# Fitting a helical minibinder to a STAS/SEC14 domain

The site poses a problem of uneven, largely nonpolar surface. Aromatic rings and leucines stand beside small alanines, with charged residues and loop backbone around the edges. A binder has to cover this relief without crowding it or stranding polar groups. The target is a STAS/SEC14 domain-containing protein from Alphaproteobacteria, possibly a single domain of it, and the binder is a 79-residue minibinder that meets it with two helices.

Target: MQAKRRRRKRMSKADKGYFEVLEGFPADVVAVAAHGVIDSDDYENTLMPLVNERIEKEGKVHLYFECGEDFEGFTAGAAWDDAKMGLYHLGEFARVAVVTDKEWIRLATKLFAPLMGAEVRVFHLSERDKAREWLTAYEPVRA

Starting binder: SEIHRRRQIPIDEFEAEYGPKLLKIFDDINATIDKVEELEAKGDDEEALKYKQFLYGNLFPKAHDLLAILRNQIIPADQ

Co-folded model of the target and the binder:
């Protein structure tokens, strides 16, 4: 007997995700790597508090946001939390580096960048060092 | 700081109106991405392209337009 055609496979997207807070960035850079399927709890319990804390301390921050090989997506709630975080802190991000090989994220980032009030760039995973360098070279003028 | 607390209040006030609309669009975006990935895994790149066109030409613009409206309503008070 053949079961139905509509069974949703959840094996690759069943794992609950998390943000890894990355070390080795300057104090004014919030740096995270997303793993698995990111949901609202991941934004509300990890990323948003970290961003709030760093903005309060530094005034204006940069964001390094990596979606690597084991990143699987984010829920609608996570997407809405991401949008709210950007709107909540409008003008408080100077540079945003999105580091991923996921085509959809790269293109979404480019489409939404004009709303962010920040300088936004996308990088491939092979360009992690370029992304880090770009975020740390923000100072506009050097003698 | 005080600036981001003042922005949170307008976002909270508009949550009931915009939240369900955006969540629906984000759900549709996720379903469309899932469909593209399914079709590409089968090698059906022509059909996948139709869903990519819907994603870029319809769903992303819908989300963008709603967020732009909300952004305009939360323009921060000066000083």
């Amino acid at each position: 007997m053949q079961a139905k055609r509509r069974r949703r496979k959840r094996m690759s997207k069943a794992d609950k995700g998390y943000f890894e807070v990355l070390e080795g960035f300057p104090a004014d850079v919030v740096a995270v790597a997303a793993h698995g399927v990111i949901d609202s709890d991941d934004y509300e319990n990890t990323l948003m508090p970290l961003v709030n804390e760093r903005i309060e301390k530094e005034g204006k921050v940069h964001l390094y946001f990596e979606c690597g090989e084991d990143f699987e997506g984010f829920t609608a709630g996570a997407a809405w939390d991401d949008a709210k975080m950007g709107l909540y802190h409008l003008g408080e991000f100077a540079r945003v580096a999105v580091v991923t090989d996921k085509e959809w994220i790269r293109l979404a980032t480019k489409l939404f960048a004009p709303l962010m009030g920040a300088e936004v760039r996308v990088f491939h995973l092979s360009e992690r060092d370029k992304a880090r360098e770009w975020l740390t070279a923000y100072e506009p003028v050097r003698a | 700081s005080e600036i981001h607390r003042r922005r949170q209040i307008p976002i909270d006030e508009f949550e009931a109106e915009y939240g369900p609309k955006l969540l629906k669009i984000f759900d549709d975006i996720n379903a469309t991405i899932d469909k593209v990935e399914e079709l590409e895994a089968k090698g059906d790149d022509e059909e996948a392209l139709k869903y990519k066109q819907f994603l870029y030409g319809n769903l992303f613009p819908k989300a963008h337009d709603l967020l732009a409206i909300l952004r305009n309503q939360i323009i921060p008070a000066d000083q």

All structures and outcomes here are computed predictions, not measurements. Each round edits the best design so far and is compared with it.

## The helix 1 tip and the helix 2 face

Round 1 makes H4->E and Q73->K, and the design ranks better. On binder helix 1, E4 still lies against target Y88 and adds a hydrogen bond to target H89, although it approaches the like-charged E92. Binder position 73 has no steady contact before or after. Neither edit can be credited alone, and both carry forward.

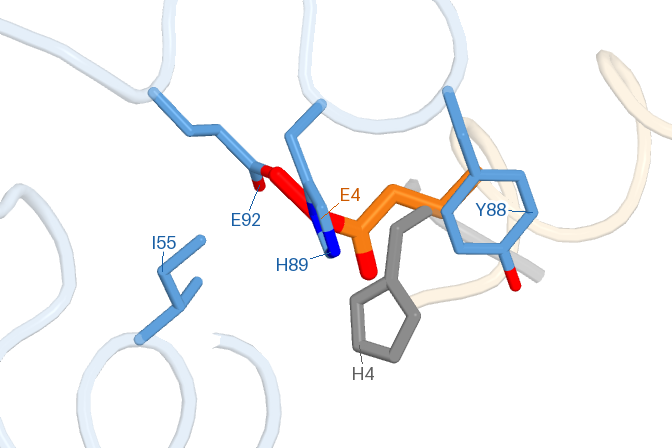
H4->E with target Y88, H89 and E92; in close-ups the old side chain is gray, the new one orange and the target's residues blue. In every panel, a dashed line is a polar contact in that particular model; some don't hold up in repeat predictions, and the text doesn't count them.

Round 2, with Q8->W and Y56->V, ranks far worse. Binder W8 gains packing against target Y88, but on helix 2, V56 only grazes target L107, where tyrosine covered both L107 and W104. Valine is probably too short here, though the tryptophan may also cost something.

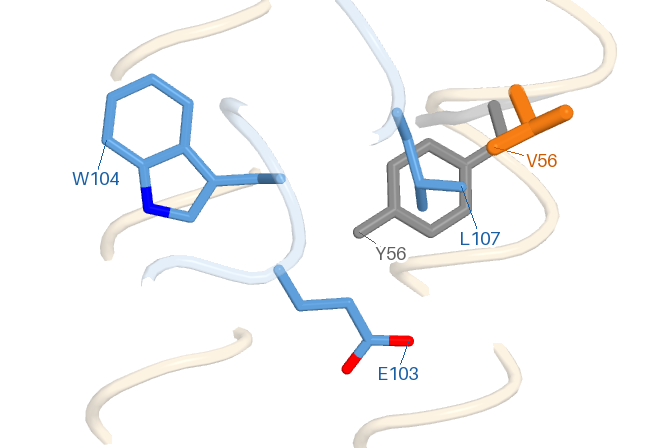
Y56->V with target E103, W104 and L107.

In round 3, R7->I and F60->V leave the ranking about the same. Binder I7 keeps target Y88 but gives up L90 and arginine's backbone hydrogen bonds. Binder V60 stays on target L111 and trades A108 for F112. Both positions seem to tolerate a smaller hydrophobe, but neither edit is kept.

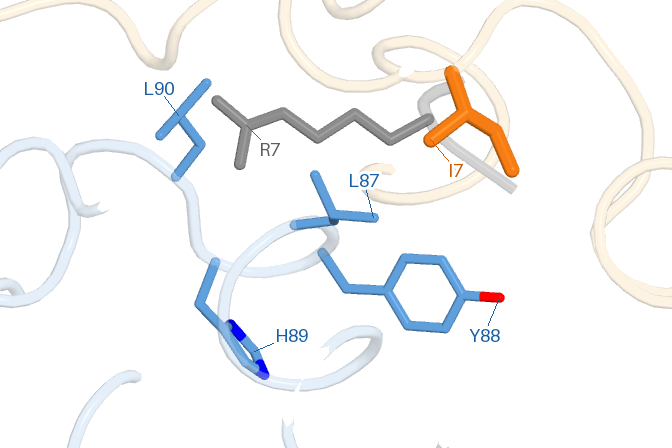
R7->I with target Y88 and L90.

The round 4 design, carrying D34->N and R71->T, ranks worse. Binder position 34 has no steady contact either way. Binder R71 lay across target L87 and L115 and hydrogen-bonded to the L115 backbone, whereas threonine only brushes them. Lost reach is the likely cause.

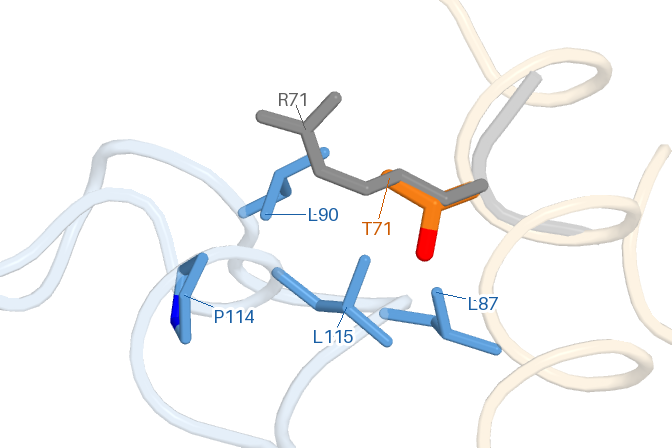
R71->T with target L87, L90 and L115.

## Around target W80 and Y88

Round 5 combines R5->L, E15->R and L23->A and ranks about level, so the best design so far stands. Binder R15 still rests on target W80, but loses glutamate's hydrogen bond and brings positive charge near target K84. Binder L5 has no steady contact, and A23 mostly withdraws from target A76. These losses appear tolerable together.

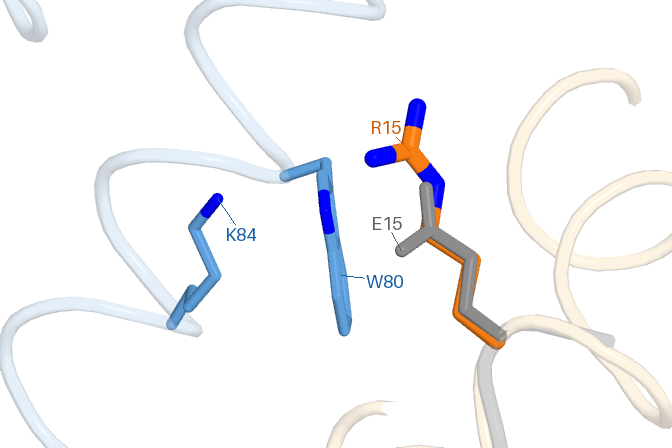
E15->R with target W80 and K84.

With E4->H and R7->I, round 6 ranks better. The restored binder histidine stays on target Y88 and hydrogen-bonds to E92, replacing a like-charge approach. Binder I7 again keeps only Y88. Because R7->I brought no gain alongside F60->V, relieved repulsion is a plausible explanation, though it is not isolated. Both edits carry forward.

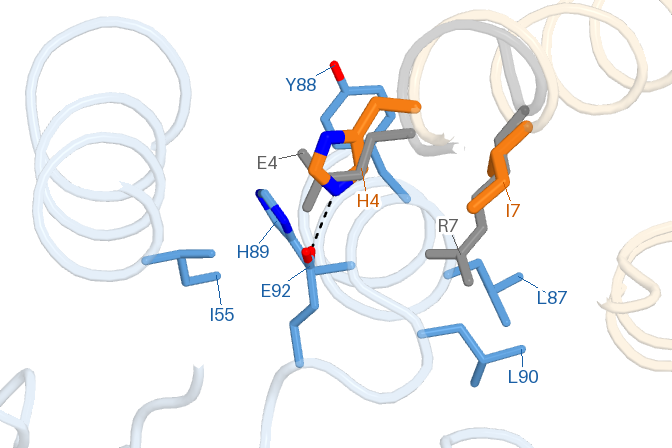
E4->H and R7->I with target Y88, L90 and E92.

Round 7 introduces D34->A and L70->E and ranks worse. Binder D34 gives up only a glancing contact with target M1. On helix 2, L70 spanned target W80 and L87, while glutamate keeps only L87. A carboxylate probably suits this greasy spot poorly.

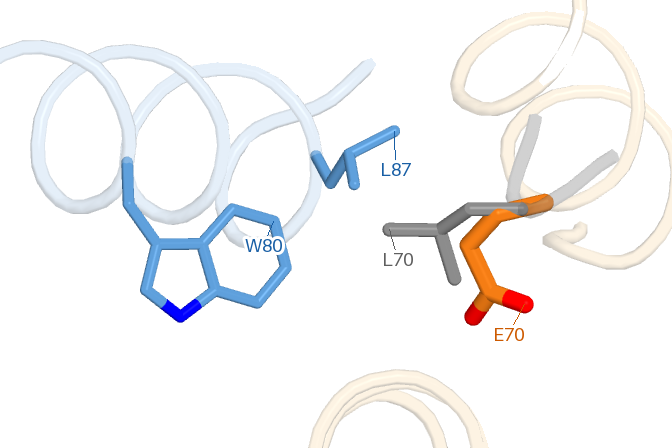
L70->E with target W80 and L87.

## The W104 to F112 patch

I33->N and E37->Y make round 8 rank far worse. Binder N33 still meets target W104, but offers a polar amide where isoleucine offered hydrocarbon, a likely penalty. Binder Y37 finds no steady partner, whereas glutamate grazed target K102 and W104.

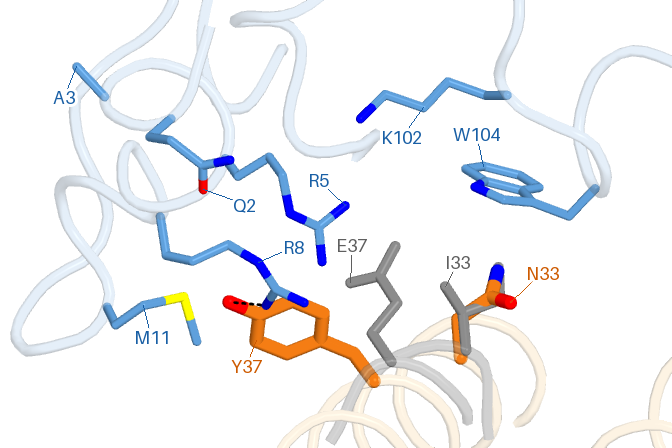
I33->N and E37->Y with target K102 and W104.

Round 9, pairing E15->K with F60->W, also ranks far worse. Binder K15 stays on target W80 without the hydrogen bond. Binder W60 keeps target A108 but moves from L111 to F112, which neighboring binder A63 no longer touches. Since valine was tolerated at 60, excess bulk is a reasonable suspect.

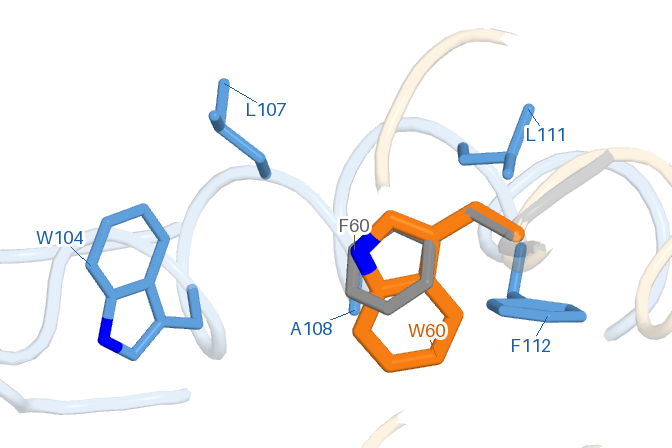
F60->W with target A108, L111 and F112.

In round 10 the edits are E15->M and A63->G, and the design ranks far worse. Binder M15 loses the hydrogen bond to target W80 but extends its packing to L87 and Y88. Binder G63 lacks the methyl group that met target F112. Glycine also destabilizes helices, which may outweigh the added packing.

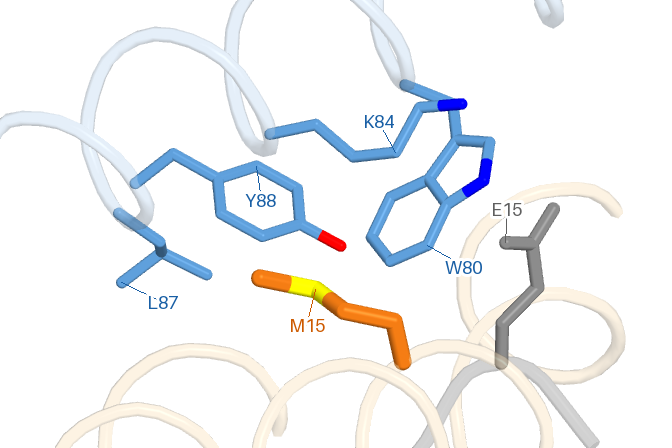
E15->M with target W80, L87 and Y88.

## Target W80 and the neighboring leucines

Round 11 tries E15->F and L55->S and ranks essentially unchanged, so neither is kept. Binder F15 lies on target W80, and S55 surrenders only a marginal contact with target W104. As in round 5, glutamate's hydrogen bond looks dispensable.

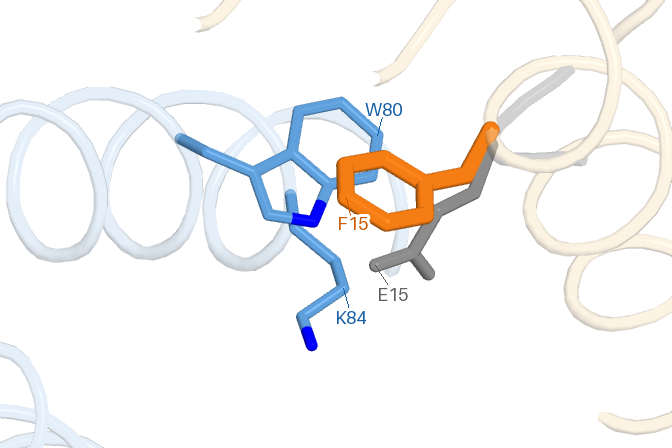
E15->F with target W80 and K84.

E15->R returns in round 12 with R71->Q, and the pair ranks far worse. Binder R15 again sits on target W80 near K84. Binder Q71 keeps target L87, L115 and the backbone hydrogen bond, but loses L90. Because R15 was tolerated in round 5, suspicion falls on the shorter glutamine, although the contact changes are modest for so large a drop.

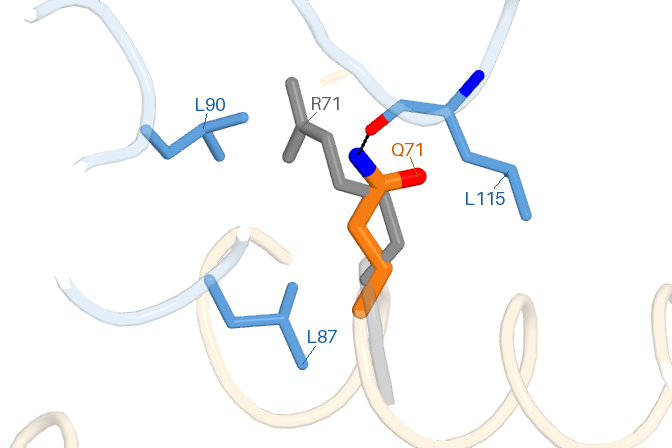
R71->Q with target L87, L90 and L115.

Round 13 joins E15->R to F26->Y and ranks worse. Binder R15 keeps its packing on target W80 without the hydrogen bond, and Y26 meets target A76, A79 and W80 just as phenylalanine did. The contacts do not explain the result, though the added hydroxyl may be awkward to bury.

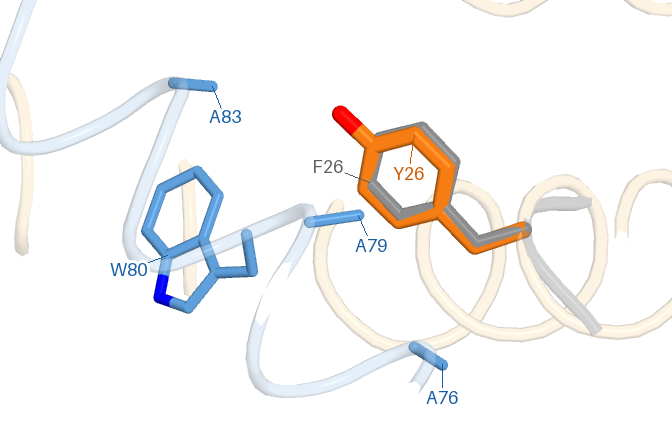
F26->Y with target A76, A79 and W80.

The three edits of round 14, F14->Y, F26->L and N30->D, rank far worse together. Binder Y14 leaves target W80, while L26 keeps its partners with a smaller side chain. Binder D30 loses the hydrogen bond to the target F74 backbone, consistent with aspartate lacking asparagine's donor group. Any of these could contribute.

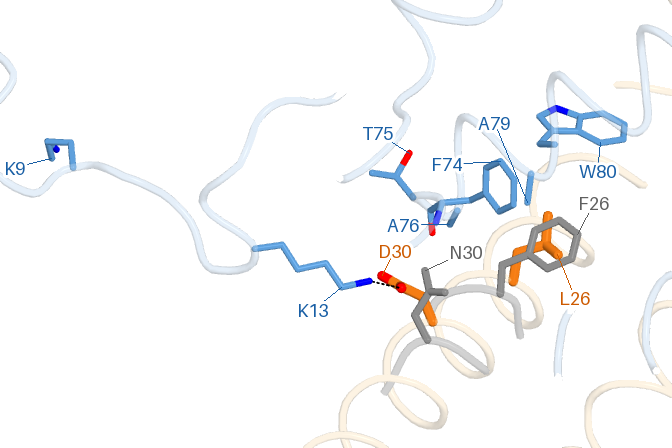
F26->L and N30->D with target F74, A76, A79 and W80.

## From target Y88 to L115

Round 15 applies I7->S and H64->Q and ranks far worse. Binder S7 no longer reaches target Y88, and binder H4 loses its hold on Y88 and E92. Binder Q64 keeps target L111 and F112 but loses L115. Thinner packing on both helices probably accounts for the drop.

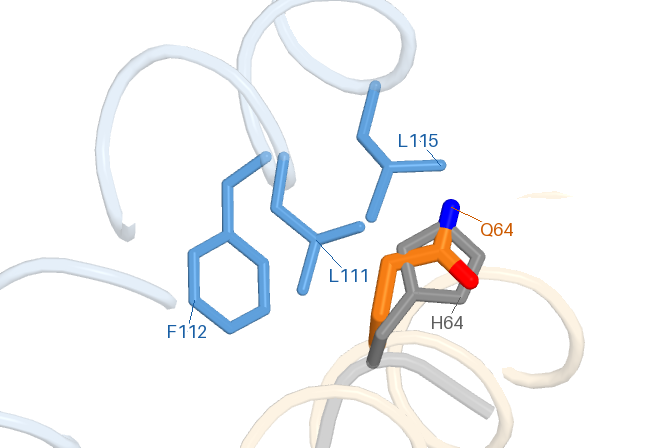
H64->Q with target L111, F112 and L115.

With I7->V, F26->V and A63->L, round 16 likewise ranks far worse. Binder V7 falls short of target Y88, and V26 loses target W80. Binder L63 still meets target F112, but nearby binder L67 loses target W80 and A83. This suggests too little side chain at 7 and 26 and perhaps too much at 63.

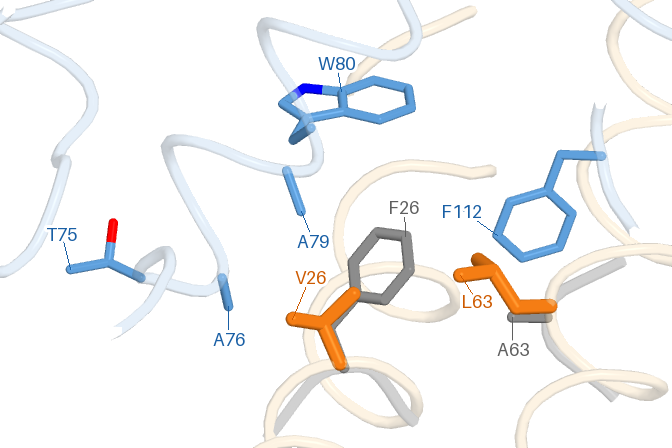
F26->V and A63->L with target A76, A79, W80 and F112.

Round 17 makes I7->R, R71->Y and P76->A, and the design ranks better. Binder R7 regains packing on target L90 and hydrogen bonds to the Y88 and L90 backbone. Binder Y71 covers target L87, L90 and L115 without arginine's hydrogen bond. Together with the threonine and glutamine results, this suggests that coverage matters more than that bond. Binder position 76 has no steady contact as proline or alanine. All three edits are kept, with no way to divide the credit.

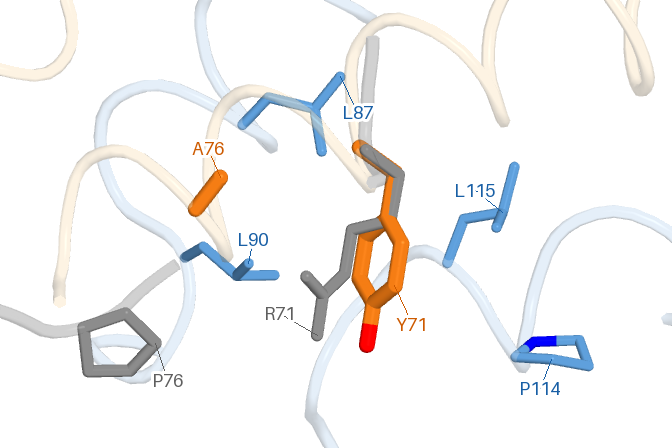
R71->Y and P76->A with target L87, L90 and L115.

## What the target wants

The round 17 design is the best overall. It ranks far better than the start and has a confidently predicted interface. Since positions 4 and 7 have reverted, it differs only by R71->Y, Q73->K and P76->A.

Final binder: SEIHRRRQIPIDEFEAEYGPKLLKIFDDINATIDKVEELEAKGDDEEALKYKQFLYGNLFPKAHDLLAILYNKIIAADQ

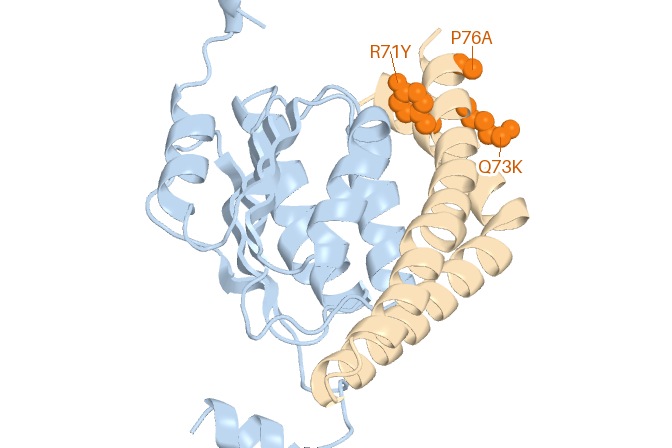
The whole final complex, with the target pale blue, the binder pale orange and side chains that differ from the start as orange spheres.

The predictions favor a well-fitted hydrophobic core, although grouped edits make each preference an inference. On helix 1, binder F14 and F26 cover target W80, and I33 meets W104. On helix 2, binder Y56, F60, H64 and L67 cover the target's L107 to L115 stretch, with alanine the preferred size at 63. Binder L70 bridges target W80 and L87, and position 71 suits a large side chain spanning target L87, L90 and L115.

At the edges, the predictions favor binder N30 as a donor to the target F74 backbone, histidine at 4 near target E92, and arginine or isoleucine at 7 to reach target Y88. Binder position 15 appears permissive, and the K52 salt bridge to target E103 persists, though it is untested.

They disfavor short side chains at binder 7, 26, 56 and 71, polar replacements at 33 and 70, glutamine at 64, glycine at 63, and extra bulk at 26, 60 or 63.